# Editing a nanobody against a SnoaL-like protein

The target is a SnoaL-like domain-containing protein from Actinomycetota, and the binder is a 125-residue nanobody.

Target sequence: MTDAPPISSLPAPVRASIEATNAGDLAAFLATFTPDGAVDDWGRTFTGREPIAAWSDAEYIGKNMTLEVLSAEFPDVRTVVVKASVGGDGFNGPSTFTYRIDGDEGAAVTLMQIRE

Starting design: EVQLVESGGGLVQPGGSLRLSCAASGFTLSDYWTSWVRQAPGKGLEWIGRITNPGTPAYNPSLKSLVTISRDNSKNTLYLQMNSLRAEDTATYYCAKVKVEGLVAGANLEYLDYWGQGTTVTVSS

Predicted starting complex, target first:
């Protein structure tokens, strides 16, 4: 049940977010969020694409973060809990990325929450 | 009063191993994140890794294969195990308490507030 699924089996906006991260593509990463979407990095919240871009430049894509999916869970239709092995200049180890998504067609990320 | 005291440094041969200790007082290590940082002679500070309060380590990718961070909660002591040491690993090694948690917290040196005095490791034949 908790086997490492292929990234292609994730909901499209979550897959796009991970692929953009691994490609170092800030524009693609930001495009996965709704206009008022947010990143919650251990309680520090960055709401909207400009604050997310600044956070990403300083601490995420700017640190060449890479995500290797270890497992995924789907507690409900709008929530994807991804456990990933994180690599990059400023971090190497596992983290849990909980994505909230909006809608089923052309869905986007409303929240990317990072925890243990 | 928060204090961190490193120990275990010394002279070691290339290819050797060494375990450093960081004894904490004034706070419980398992309630906070802590980092190891080093400074080679004539160089800047280099982050080695950190451990979260439940005990999950993360490492500088350039050092990941050489180091292991662990913690003994009963002794309130953090450890840095170093293997396959090279001359370039000669440095003063510090432990530090993380003040701002986050994905890259601990790696950003501005997020560290209490530092130990350091312990010196010399790798020489």
């Amino acid at each position: 049940m908790t086997d490492a699924p292929p990234i292609s089996s994730l909901p499209a906006p979550v897959r796009a977010s991970i692929e953009a991260t691994n490609a170092g593509d800030l524009a693609a990463f930001l495009a996965t969020f709704t206009p008022d979407g947010a990143v919650d990095d251990w309680g520090r919240t960055f709401t909207g694409r400009e604050p997310i871009a600044a956070w990403s430049d300083a601490e995420y894509i700017g640190k060449n973060m890479t995500l290797e999916v270890l497992s995924a869970e789907f507690p409900d239709v709008r929530t994807v809990v991804v456990k990933a092995s994180v690599g990059g200049d400023g971090f190497n180890g596992p983290s849990t990325f909980t994505y909230r998504i909006d809608g089923d067609e052309g869905a986007a990320v409303t929240l990317m929450q990072i925890r243990e | 009063e928060v204090q961190l005291v490193e120990s275990g440094g010394g002279l070691v041969q290339p290819g050797g191993s060494l375990r450093l200790s960081c004894a904490a007082s004034g706070f419980t290590l398992s309630d906070y994140w802590t980092s190891w940082v080093r400074q080679a002679p004539g160089k800047g500070l280099e982050w080695i890794g950190r451990i979260t309060n439940p005990g999950t380590p993360a490492y500088n990718p350039s050092l990941k294969s050489l180091v292991t961070i662990s913690r003994d909660n009963s002794k309130n002591t953090l450890y840095l195990q170093m293997n396959s040491l090279r001359a370039e690993d000669t440095a003063t090694y510090y432990c530090a308490k993380v003040k701002v948690e986050g994905l890259v917290a601990g790696a950003n040196l501005e997020y560290l507030d209490y530092w130990g005095q350091g312990t010196t490791v010399t790798v020489s034949s």

Every structure and binding outcome here is computed, with no measurement behind it. Numbering runs sequentially along each chain, not by an antibody scheme.

All three binding loops meet the target. In CDR3, L103 sits among target Y60, M65, F91 and I114, while V100 touches target R44, and V104 and Y111 reach target E59. CDR2 runs along target F91, N92, P94 and E116, and in CDR1, W33 rests on target W42. Framework residues W47 and K64 meet target G90 and N92, respectively.

Each round edits the template, meaning the best binder so far.

## Round 1: V to F at position 104

The binder's V104 rests against target E59. Binding-wise, the phenylalanine variant is predicted to be greatly improved, and it becomes the template.

F104 keeps that contact and adds target K63 and M65, while binder L103 picks up target W42. The larger ring probably covers surface that valine cannot reach.

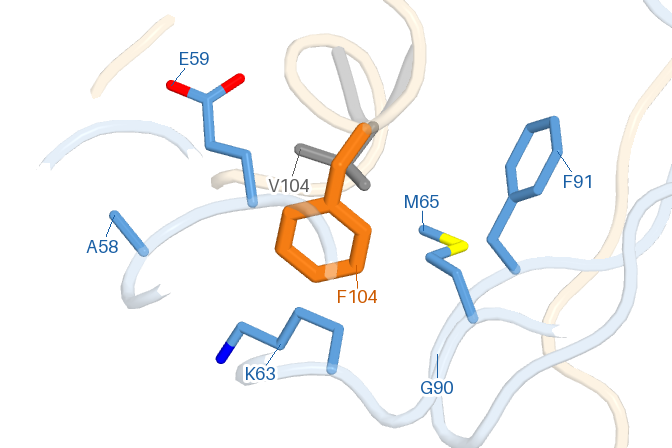
V to F at position 104, with the old side chain gray, the new one orange, and target A58, E59, K63, M65, G90 and F91 blue. Here and below, any dashes link polar atoms that lie close in one sampled model; the text follows the consensus of the predictions, so the two can differ.

## Round 2: Y to N at position 59

Here the edit falls on Y59, which shares a backbone hydrogen bond with target N92. Predicted binding is diminished, so the template stands.

N59 only grazes target N92, and binder K64 stops packing there, though binder Y111 settles against target E59. An aromatic ring may help hold this stretch of backbone in place.

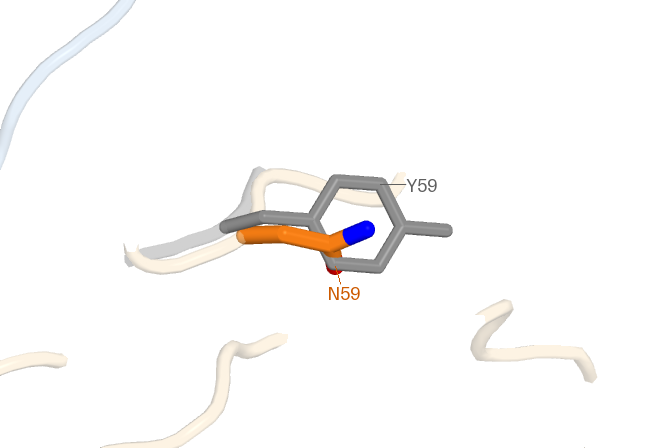
Y to N at position 59, with the old binder laid onto the new pose and no target residue near enough to draw.

## Round 3: G to E at position 102

G102 lightly brushes target D41, W42 and R44. The glutamate mutant should bind far less avidly than the template and is dropped.

It has no reliable modelled pose. Crowding, repulsion from target D41 or the loss of glycine's backbone freedom could each be responsible.

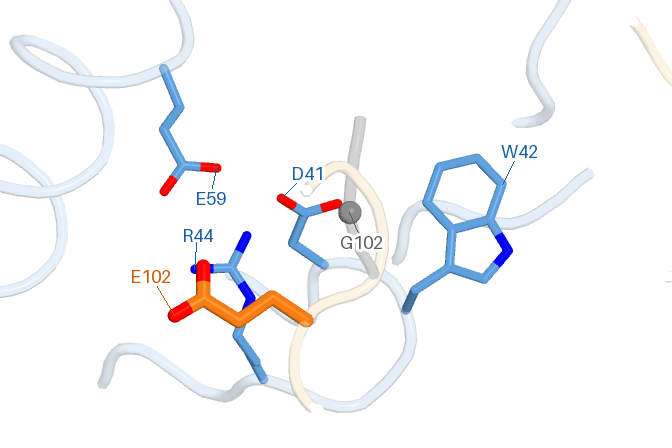
G to E at position 102, laid onto the earlier pose beside target D41, W42, R44 and E59.

## Round 4: R to S at position 50

In the template, R50 makes only glancing contact with target F91. Prediction places the serine variant far below the template, and arginine stays.

The variant cannot be placed on the target with confidence. So slight a contact does not explain so large a loss.

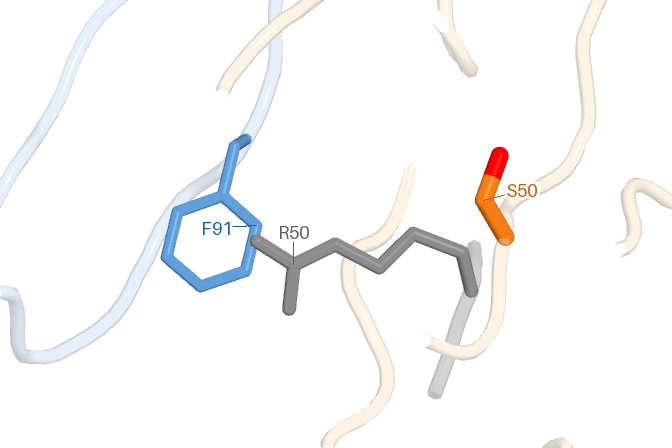
R to S at position 50, beside target F91.

## Round 5: A to W at position 58

The small A58 lies against target F91. With tryptophan, expected affinity decreases relative to the template, and the edit is set aside.

W58 lies on target N92 and G93 instead, and binder L103 trades target F91 for M65. The ring seems too bulky for alanine's spot.

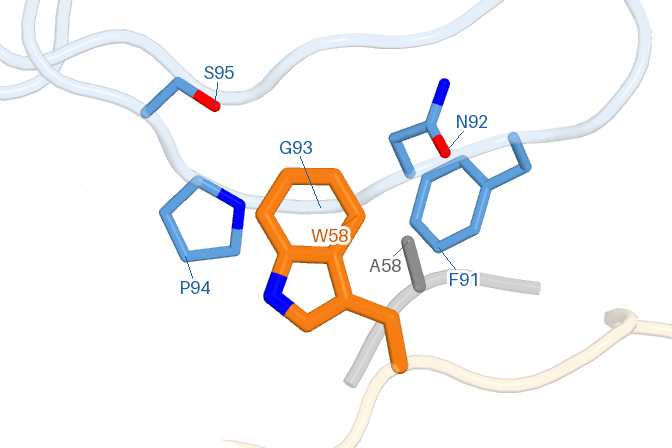
A to W at position 58, with target F91 through S95.

## Round 6: P to G at position 54 and Y to F at position 59

P54 leans on target E116, and Y59 pairs its backbone with target N92. Binding-wise, the double variant is predicted to be improved, and both edits carry forward.

G54 only skims target E116, while F59 keeps the backbone bond, so the tyrosine hydroxyl looks dispensable. The contacts do not explain the gain, and neither edit can be credited alone.

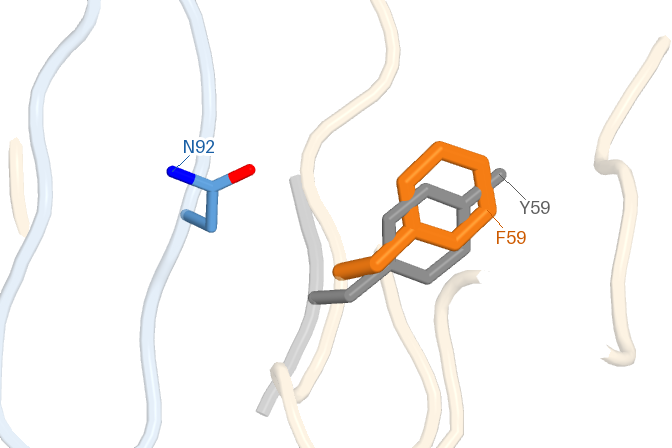
Y to F at position 59, beside target N92.

## Round 7: R to S at position 50 and V to T at position 100

Here the edits replace R50, which grazes target F91, and V100, which rests on target R44. Computed binding is sharply diminished, and neither is kept.

T100 still meets target R44, but S50 has no stable partner. The pose shifts, and binder T56 loses contacts with target P94 and E116. Given round 4, serine alone could account for the drop.

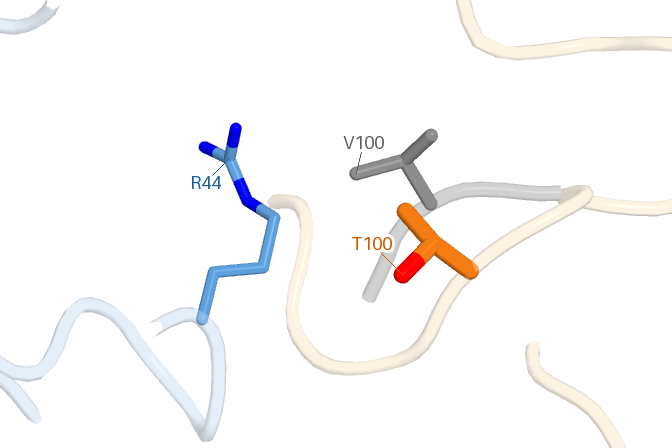
V to T at position 100 near target R44, with the old binder laid onto the new pose.

## Round 8: L to M at position 103

L103 now nestles among target Y60, V86, F91, F97 and I114, with a backbone hydrogen bond to target D41. The methionine mutant should bind much less avidly than the template, so leucine stays.

M103 keeps all of these except target V86. Binder Y111 loses its hydrogen bond to target E59, while binder T52 gains target W42. Branched leucine probably fills this hydrophobic pocket better than flexible methionine.

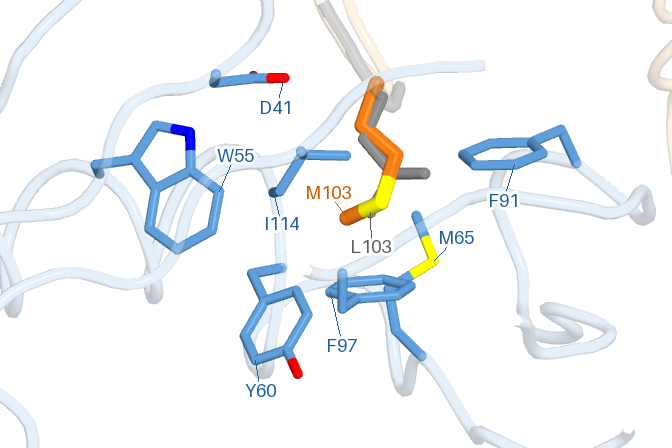
L to M at position 103, among target D41, W55, Y60, M65, F91, F97 and I114.

## Round 9: W to F at position 33

W33 sits against target W42. Modelling places the phenylalanine variant above the template, which it replaces.

F33 keeps target W42, and binder E101 joins it there. A backbone hydrogen bond to target E116 passes from binder T56 to G54. T56 also stops packing against that glutamate, and binder V100 leaves target R44. The smaller ring may let the neighboring loops settle more favorably.

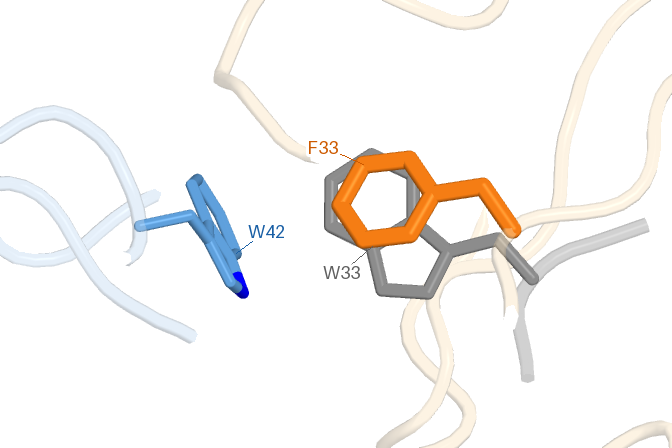
W to F at position 33, beside target W42.

## Round 10: G to W at position 102

G102 still skims target D41, W42 and R44. With tryptophan, predicted affinity falls far below the template's, and glycine remains.

No trustworthy pose emerges. Since a neutral side chain fails as glutamate does, limited room or backbone geometry is a likelier cause than charge alone.

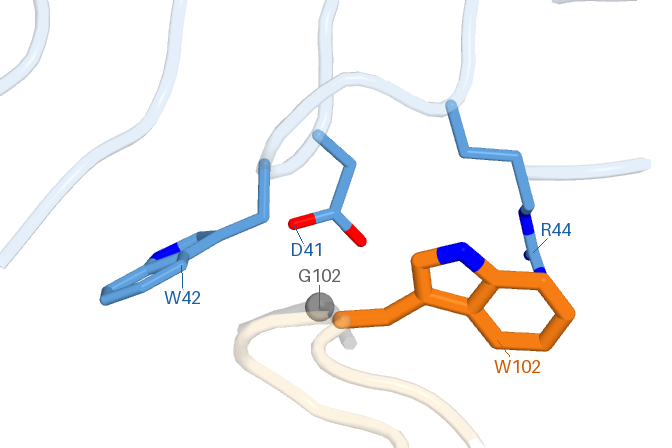
G to W at position 102, with target D41, W42 and R44.

## Round 11: F to L at position 33 and R to K at position 50

F33 touches target W42, and R50 now rests on target F91. Binding-wise, this variant is predicted to be severely impaired, and it is discarded.

Its placement is uncertain. Keeping a hydrophobic residue and a positive charge is apparently not enough, though the two effects cannot be separated.

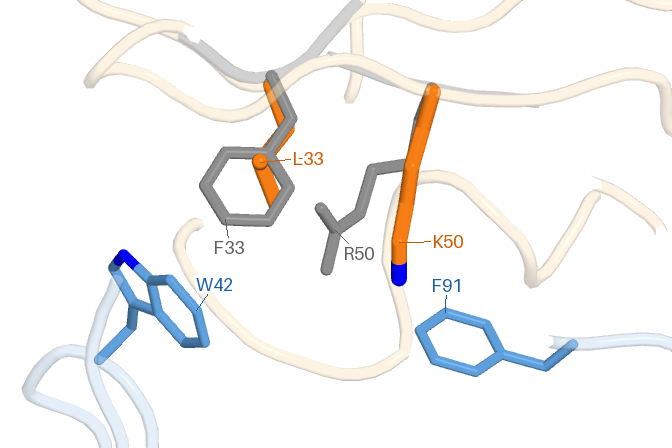
F to L at position 33 and R to K at position 50, laid onto the earlier pose near target W42 and F91.

## Round 12: R to L at position 50

Here leucine replaces the arginine lying against target F91. Modelled binding is greatly diminished, so the template holds.

L50 still touches target F91. Binder W47 moves from target F91 to G90, a contact that binder F104 gains and P61 loses, and binder G54 loses its bond to target E116. Arginine may therefore organize its neighbors in a way that hydrophobic contact alone cannot.

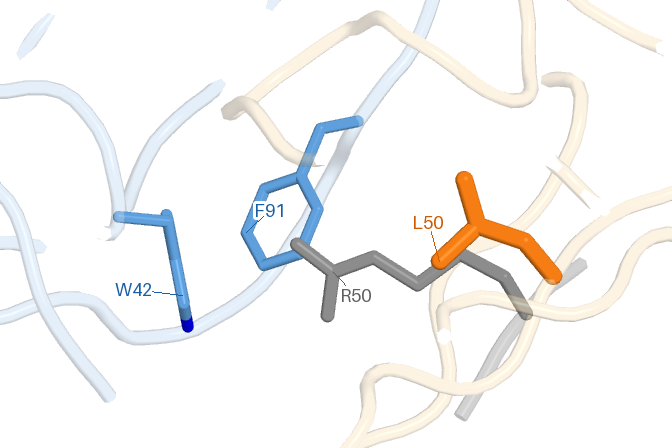
R to L at position 50, with target W42 and F91.

## Round 13: F to N at position 59 and G to K at position 102

F59 pairs its backbone with target N92, and G102 brushes target D41, W42 and R44. The double mutant should bind far less avidly than the template and is not kept.

There is no dependable pose to inspect. Both edits may contribute, since asparagine at 59 and side chains at 102 each fare poorly alone.

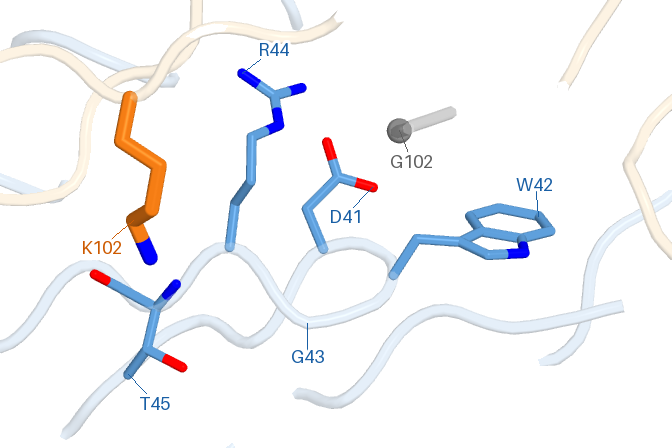
G to K at position 102, laid onto the earlier pose beside target D41 through T45.

## Round 14: R to S at position 50

Serine is tried again, now in a template where R50 sits against target F91. Prediction places it far below that template, which is retained.

Again the pose is unresolved. The edits adopted since round 4 apparently do not relieve the need for arginine.

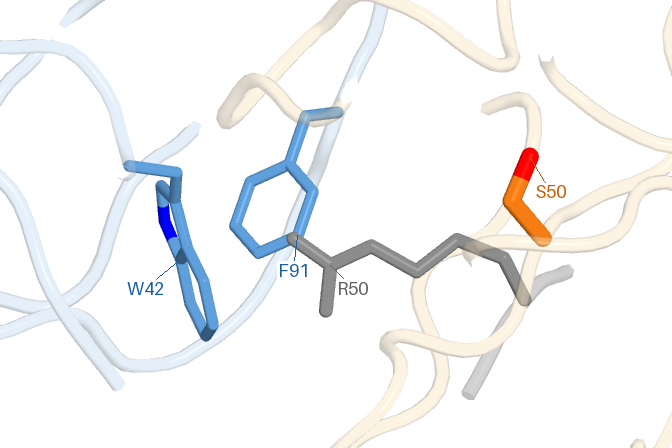
R to S at position 50, with target W42 and F91.

## Round 15: T to H at position 52 and E to M at position 101

T52 hydrogen-bonds to target E116, while E101 touches target W42 and makes a backbone hydrogen bond to target R44. Expected affinity decreases steeply relative to the template, and both edits are dropped.

The new residues keep those contacts, H52 adds packing against target W42 and E116, and binder V100 regains target R44. However, binder G54 and T56 lose hydrogen bonds to target E116, and binder L103 leaves target W42. Histidine may crowd its loop, but methionine could share the blame.

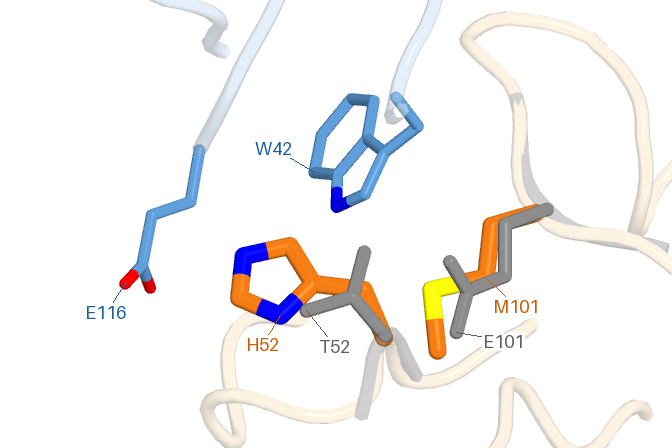
T to H at position 52 and E to M at position 101, near target W42 and E116.

## What this target wants from a binder

The best design comes from round 9 and is predicted to bind far better than the start. It carries W to F at position 33, P to G at position 54, Y to F at position 59 and V to F at position 104.

Final design: EVQLVESGGGLVQPGGSLRLSCAASGFTLSDYFTSWVRQAPGKGLEWIGRITNGGTPAFNPSLKSLVTISRDNSKNTLYLQMNSLRAEDTATYYCAKVKVEGLFAGANLEYLDYWGQGTTVTVSS

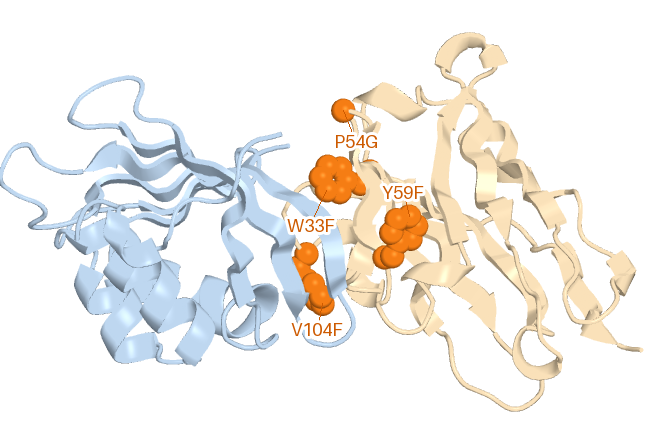
The final complex, with the target pale blue, the binder pale orange and side chains that differ from the start as orange spheres.

In CDR3, the predictions favor glycine at 102, leucine at 103 in the hydrophobic pocket, and phenylalanine at 104 spanning target E59, K63, M65 and F91. Beside target F91, they favor arginine at binder position 50 and a small residue at 58. Against target W42, phenylalanine at 33 beats tryptophan.

The favored design also keeps its hydrogen bonds: binder T52, G54 and T56 to target E116, binder Y111 to target E59, and binder K64 and the backbone of an aromatic residue at 59 to target N92.

The predictions argue against replacing the binder's R50 or G102, and against tryptophan at 58, asparagine at 59 or methionine at 103. Even a residue that hardly meets the target can be costly to change.